Scientist: The target is the ribonuclease P protein component from Actinomycetes: MLPAGNRLRRSQDFTLAVRRGRRAGRPLLVVYLYPGPAAEPSAPGHAARCDRSDSHPHAVENRELPPRAGFVVSKAIGGAVVRNRVKRRLRHLVRECLDQLPRGSLLVVRALPAAANASYQELAADLDAALRRLLSPKRQGRSA

The starting binder is: QSEKEEFEKVYNRVSEKMKKGEDPEKDFKDNGFEFIGSSSPEAALFALYILLKDMGVPPYFYFQ

Here is the predicted structure of the unmutated complex.
């Protein structure tokens, strides 16, 4: 049985967060960014009659959460020495980018096998390129 | 064993621990996950969930 009144409508939050997340694939790593509840669009007026802006209930919001970040370096990357080196580099890089992240957001960085032979600068460049795409306002769901 | 199978095993084990209120931090660390900032076991489980979906392995819900 799941705990009632748990923190945050947990199962529904997973579903919503996946839909709102963004992914950027790079040669050395894949980066995922999931905005937290604080990134919900503000209603510019009231008035919504029947529209899709109702996809986010305005219930409890965790806008006070600082950004969260993590990474994974699995055994597919290589042996322990190689994995520890990649982890060390990602730890520094991810720590450096925390202050760029929106409040309440979650960043996940997955190392790809090519990261095993990459330099620190190559990893940093890929992470930076991914973050620029993920943090930029995209053309809104555009129409042709 | 493939990376997908390893992550699925970790997901199942961590989900069971969280149902019992146990701390899954060692399971994440032993499998190459590391989190920075004010992360929680919930955020770590979510990270594992999205990785499994991205690899084409739909995760099972043990504690929903």
């Amino acid at each position: 049985m799941l705990p009632a009144g748990n923190r945050l409508r947990r199962s529904q939050d997973f579903t919503l967060a996946v839909r709102r997340g963004r992914r950027a694939g790079r040669p050395l790593l894949v980066v995922y960014l999931y905005p937290g509840p604080a990134a919900e669009p503000s209603a510019p007026g009231h008035a919504a009659r029947c529209d899709r802006s109702d996809s986010h209930p305005h219930a409890v919001e965790n806008r006070e959460l600082p950004p969260r970040a993590g990474f994974v370096v699995s055994k597919a990357i290589g042996g322990a020495v190689v994995r520890n080196r990649v982890k060390r580099r990602l730890r520094h890089l991810v720590r450096e980018c925390l202050d760029q992240l929106p409040r309440g957001s979650l960043l996940v960085v997955r190392a790809l096998p090519a990261a095993a032979n990459a330099s620190y600068q190559e990893l940093a460049a890929d992470l930076d390129a991914a973050l620029r795409r993920l943090l930029s306002p995209k053309r809104q769901g555009r129409s042709a | 064993q493939s990376e997908k199978e390893e992550f699925e095993k970790v997901y199942n084990r961590v989900s069971e621990k969280m149902k019992k209120g146990e701390d899954p931090e060692k399971d994440f660390k032993d499998n190459g996950f590391e989190f920075i900032g004010s992360s929680s076991p919930e955020a770590a489980l979510f990270a594992l969930y999205i990785l499994l979906k991205d690899m084409g392995v739909p995760p099972y819900f043990y504690f929903q």

Colleague: All structures and binding effects here are computed, not measured, and may be mistaken.

Scientist: What does L51Q do? The binder's helical Leu51 rests against target Tyr32, Val72 and Arg110.

Colleague: Predicted affinity decreases sharply. Glutamine keeps only the Arg110 contact, and its polar amide probably suits this largely hydrophobic patch poorly.

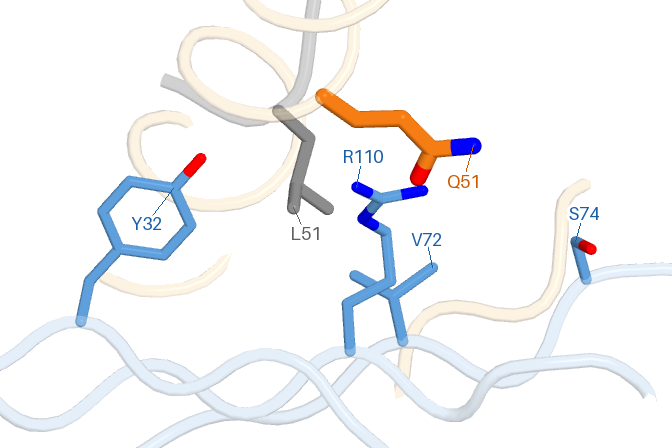
L51Q beside target Tyr32, Val72 and Arg110, with the old side chain gray, the new one orange and target residues blue. Dashes in these pictures mark polar contacts in a single prediction; the discussion ignores those that don't recur across predictions.

Scientist: And G37W/F46V? Loop residue Gly37 has no steady partner, while helical Phe46 touches target Phe14, Val18, Tyr34 and Leu106.

Colleague: The pair is predicted to be strongly deleterious. Tryptophan reaches target Leu98, but valine loses Val18 and Leu106. Removing the ring may leave a hollow, though either replacement could be responsible.

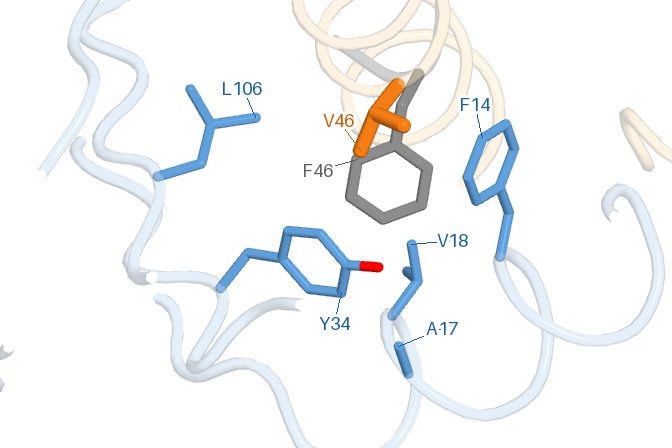
F46V among target Phe14, Val18, Tyr34 and Leu106.

Scientist: What about A47S, where the helix meets target Val108?

Colleague: It is predicted to be neutral, so alanine stays. Serine holds the same contact, apparently being small enough to fit.

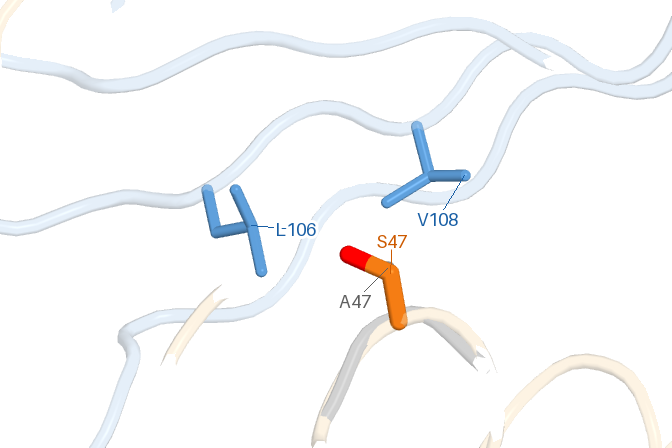
A47S near target Leu106 and Val108.

Scientist: F63L changes a residue in the binder's tail that lies against target Arg10.

Colleague: Predicted binding is about the same, and the mutant is set aside. Leucine touches target Ser11 instead, suggesting an adaptable tail.

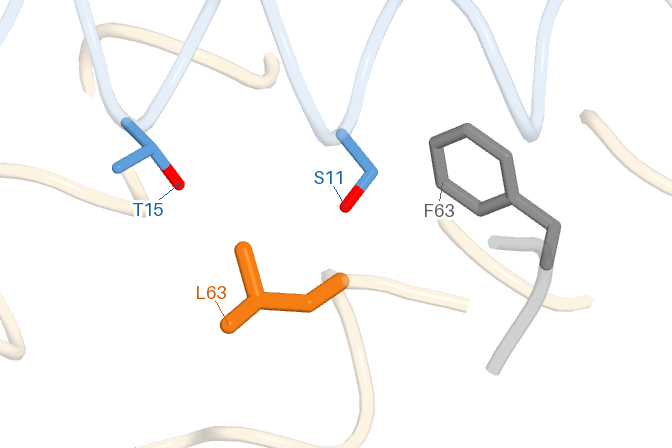
F63L near target Ser11 and Thr15, with the old binder laid onto the new pose.

Scientist: And F7L? Phe7, in the binder's first helix, contacts target Val72 and Ser74.

Colleague: The predicted effect is strongly negative. Leucine finds no steady contact, and binder Ile50 loses target Tyr34 and Val108. The larger ring may help seat both helices.

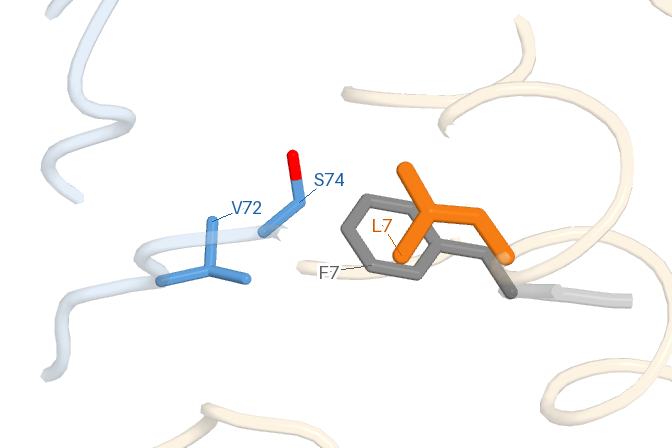
F7L beside target Val72 and Ser74.

Scientist: L51I returns to the leucine against target Tyr32, Val72 and Arg110.

Colleague: Predicted affinity increases, and this mutant becomes the working design. Isoleucine keeps Tyr32 and Arg110 but loses Val72, while binder Tyr62 gains target Phe14. Unlike glutamine, it preserves the hydrophobic character, although the contacts don't explain its advantage over leucine.

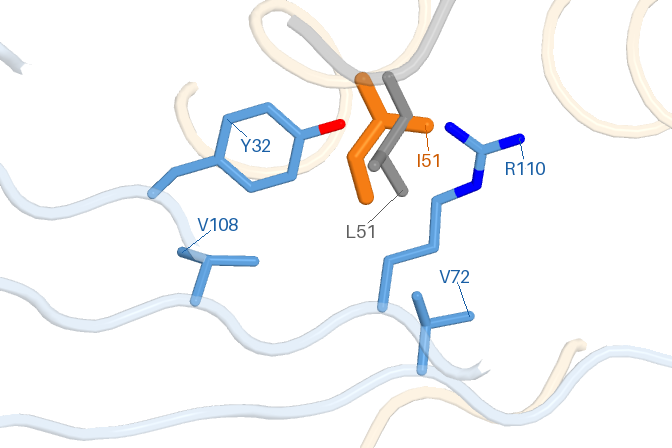
L51I among target Tyr32, Val72, Val108 and Arg110.

Scientist: What does G32P do to that design? The binder's Gly32, in a loop, forms a backbone hydrogen bond with target Val73.

Colleague: It is computed to be highly unfavorable. The binder can no longer be placed reliably, so its contacts are unknown. Proline restricts the backbone and lacks an amide hydrogen, either of which could disrupt pairing with the target.

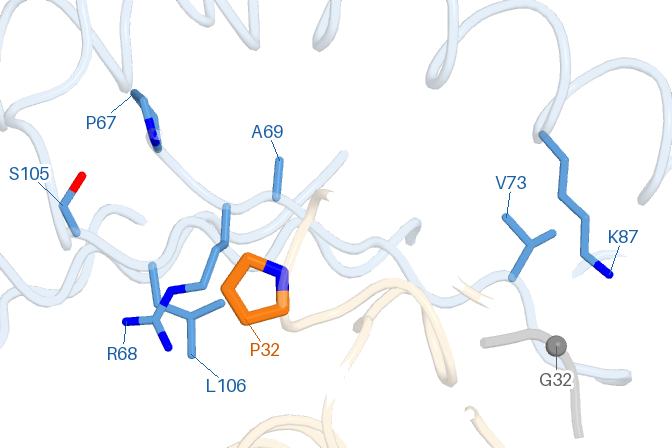
G32P laid onto the earlier design's pose, with target residues including Ala69, Val73 and Lys87.

Scientist: And E34D? On the binder's strand, Glu34 pairs with the backbone of target Phe71, leans on that residue and forms a salt bridge with Arg91.

Colleague: Predicted binding is weaker. Aspartate retains all those interactions, though binder Tyr62 loses target Phe14. The local contacts offer no explanation, but aspartate's low preference for strands might.

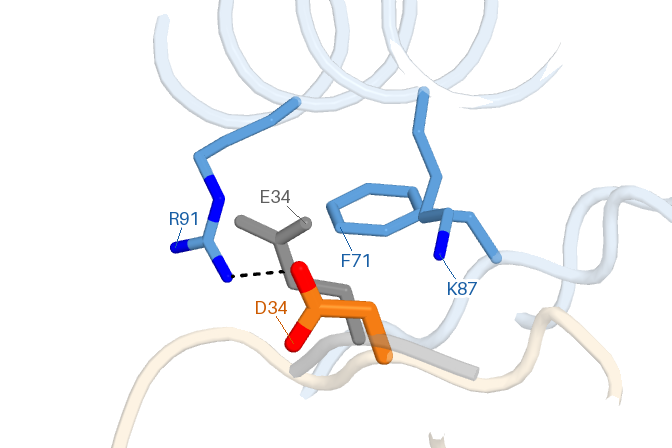
E34D with target Phe71, Lys87 and Arg91.

Scientist: I50P/I51F alters neighbors in the helix. Ile50 touches target Tyr32 and Tyr34, and Ile51 touches target Tyr32 and Arg110.

Colleague: Predicted affinity decreases steeply, and no dependable bound arrangement emerges. Proline could break the helix and phenylalanine could crowd the interface, but their effects can't be separated.

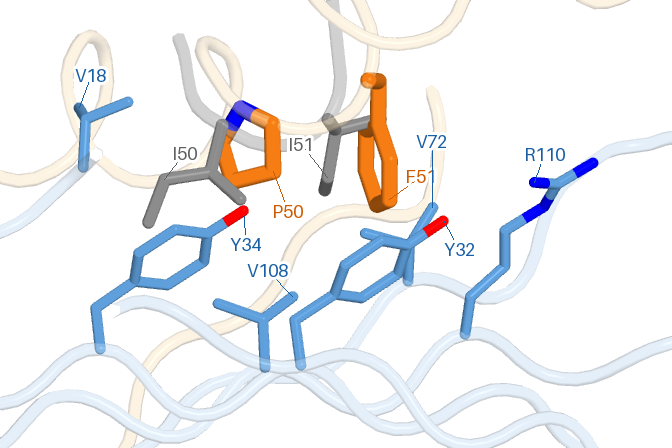
I50P/I51F with target Tyr32, Tyr34, Val108 and Arg110.

Scientist: What about V10L/S39V? Val10, in the binder's first helix, has no steady target contact, and loop residue Ser39 only grazes target Arg68.

Colleague: The pair is predicted to be beneficial and joins L51I in the working design. Val39 settles against Arg68, while Leu10 still has no steady partner. Binder Leu45 gains target Arg10, although binder Ile36 loses target Arg91. Valine may suit the nonpolar stem of Arg68, and leucine may improve the binder's own packing, but neither can be credited alone.

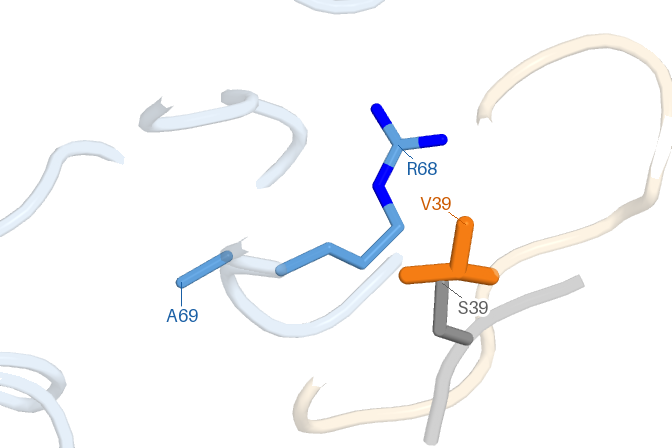
S39V beside target Arg68 and Ala69.

Scientist: And F33L/F63L? The strand's Phe33 contacts target Val72, and the tail's Phe63 now touches target Ser11.

Colleague: The predicted effect is negative. Both leucines keep those partners, and contacts even appear elsewhere, so the cause is unclear. F63L alone changed little earlier, which points toward the loss of the Phe33 ring, though that was a different background.

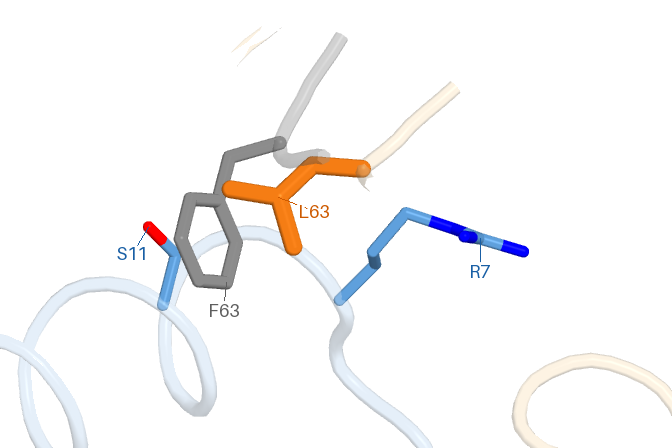
F63L near target Arg7 and Ser11.

Scientist: E6I replaces a glutamate in the first helix that just brushes target Lys75.

Colleague: Predicted affinity hardly moves, so the working design stands. Isoleucine makes no lasting contact, and the glutamate probably contributed little.

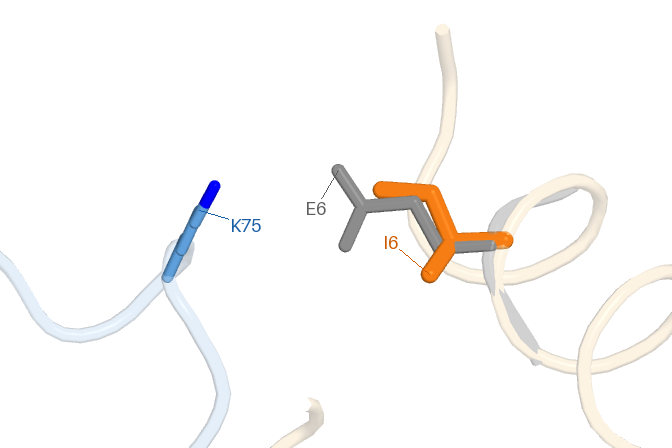
E6I near target Lys75.

Scientist: And K19R, further along that helix, where lysine has no regular target partner?

Colleague: It is predicted to be neutral and isn't kept. Arginine comes near the similarly charged target Arg7, but any repulsion seems minor, perhaps because water screens it.

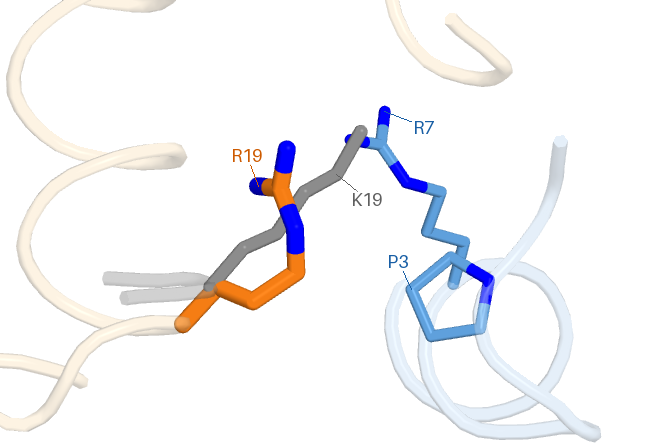
K19R near target Pro3 and Arg7.

Scientist: What about L45I? The binder's helical Leu45 lies against target Arg10 and Phe14.

Colleague: Predicted binding is essentially unchanged, and leucine stays. Isoleucine holds neither contact, suggesting that they are dispensable.

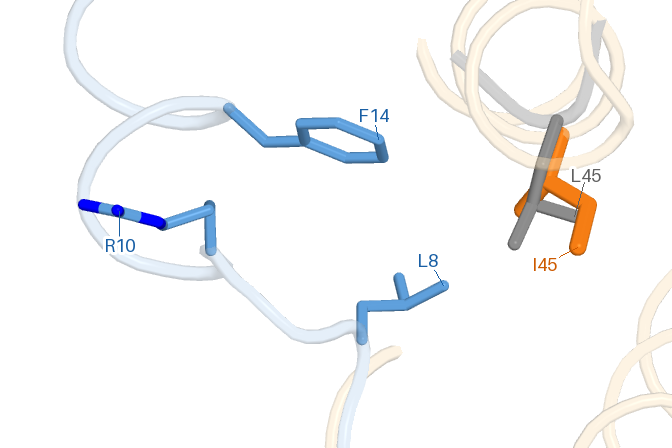
L45I with target Leu8, Arg10 and Phe14.

Scientist: And I36W/A43F? The strand's Ile36 pairs with the backbone of target Ala69 and touches Val94 and Arg95. The binder's helical Ala43 skims target Arg68 and Leu106.

Colleague: This mutant is computed to be unfavorable. Tryptophan keeps the backbone bond and Arg95, and adds packing against target Ala69 and Arg91, but loses Val94. Phenylalanine only brushes Leu106. Either ring may be too bulky for its site.

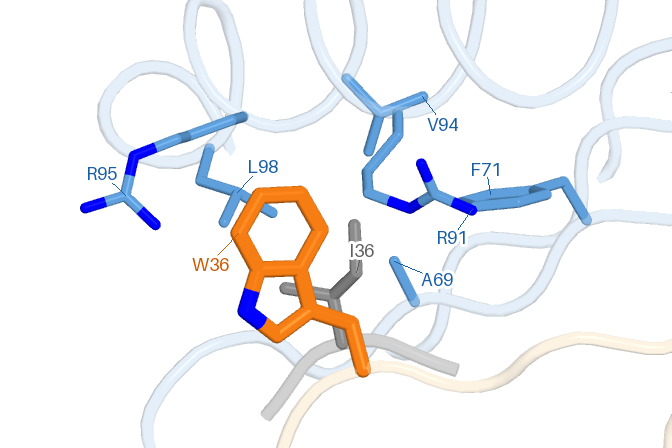
I36W among target Ala69, Arg91, Val94 and Arg95.

Scientist: F35M/K53L changes the strand's Phe35, which covers target Gly70, and the helix's Lys53, which touches target Val18.

Colleague: Predicted affinity decreases. Leucine keeps Val18, whereas methionine only grazes target Ala69 and Gly70. A flat ring plausibly covers the glycine better, though the lysine replacement may also matter.

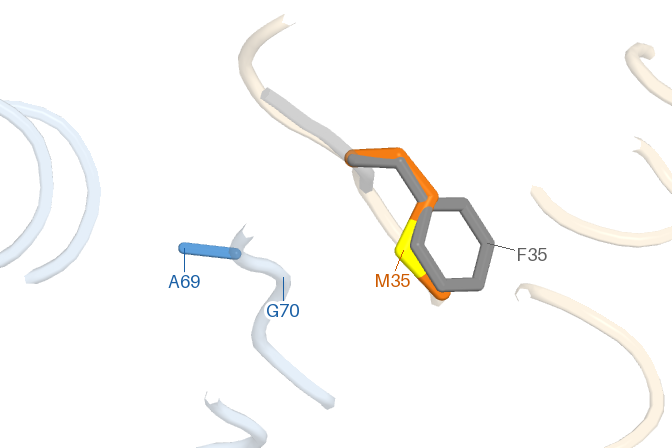
F35M beside target Ala69 and Gly70.

Scientist: What does E34I do? Binder Glu34 still pairs with target Phe71 and bridges to Arg91.

Colleague: The predicted effect is negligible, and glutamate stays. Isoleucine gives up the salt bridge but keeps the backbone bond and packing with Phe71. Since aspartate kept the bridge and fared worse, suiting the strand probably matters more here than charge.

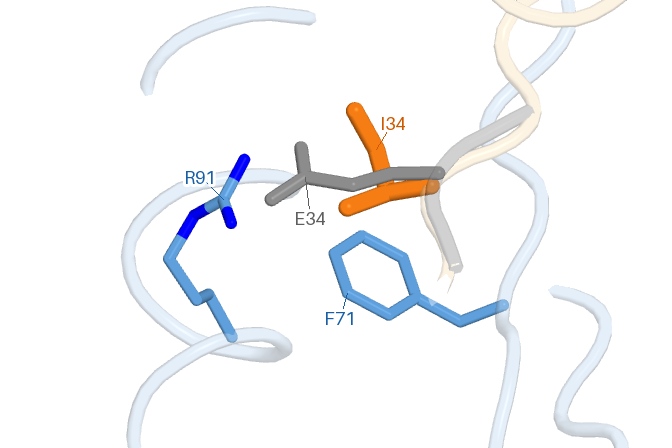
E34I with target Phe71 and Arg91.

Scientist: Which design is best overall?

Colleague: The one carrying V10L/S39V/L51I. Its predicted binding is much stronger than the starting binder's, and its interface is modelled with confidence.

Its sequence is: QSEKEEFEKLYNRVSEKMKKGEDPEKDFKDNGFEFIGSVSPEAALFALYIILKDMGVPPYFYFQ

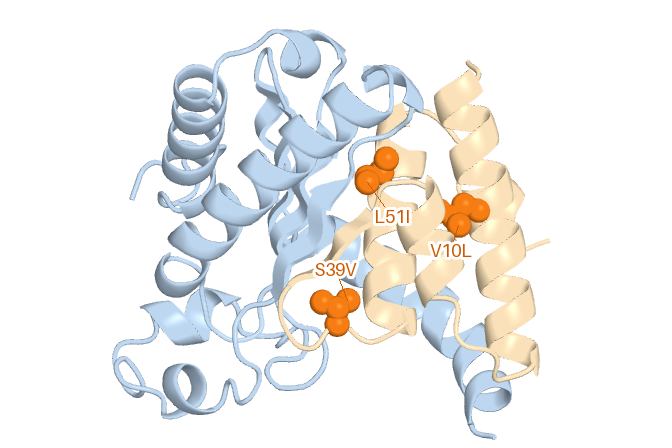
The final complex, with the target pale blue, the binder pale orange and the V10L/S39V/L51I side chains as orange spheres.

Scientist: So what does this target want from a binder?

Colleague: The predictions favor a strand that pairs with the target's own, beside a helix with a hydrophobic face. Binder Gly32, Glu34 and Ile36 make backbone hydrogen bonds to target Val73, Phe71 and Ala69, respectively. Glycine is preferred to proline at 32, and either glutamate or isoleucine serves at 34. Phenylalanine is favored at binder position 7, against target Val72 and Ser74, and probably at 33, 35 and 46, where the evidence comes from paired replacements.

Along the binder's helix, a small residue fits at 47, and isoleucines at 50 and 51 cover target Tyr32 and Val108. Binder Asp54 forms salt bridges with target Arg23 and Arg110, though no mutant tests it. Leu10 and Val39 are favored together, while binder positions 6, 19, 45 and 63 tolerate the replacements tried.

The predictions argue against glutamine at 51, aspartate at 34 and leucine at 7. They also disfavor proline at 50 combined with phenylalanine at 51, and bulky rings introduced together at 36 and 43.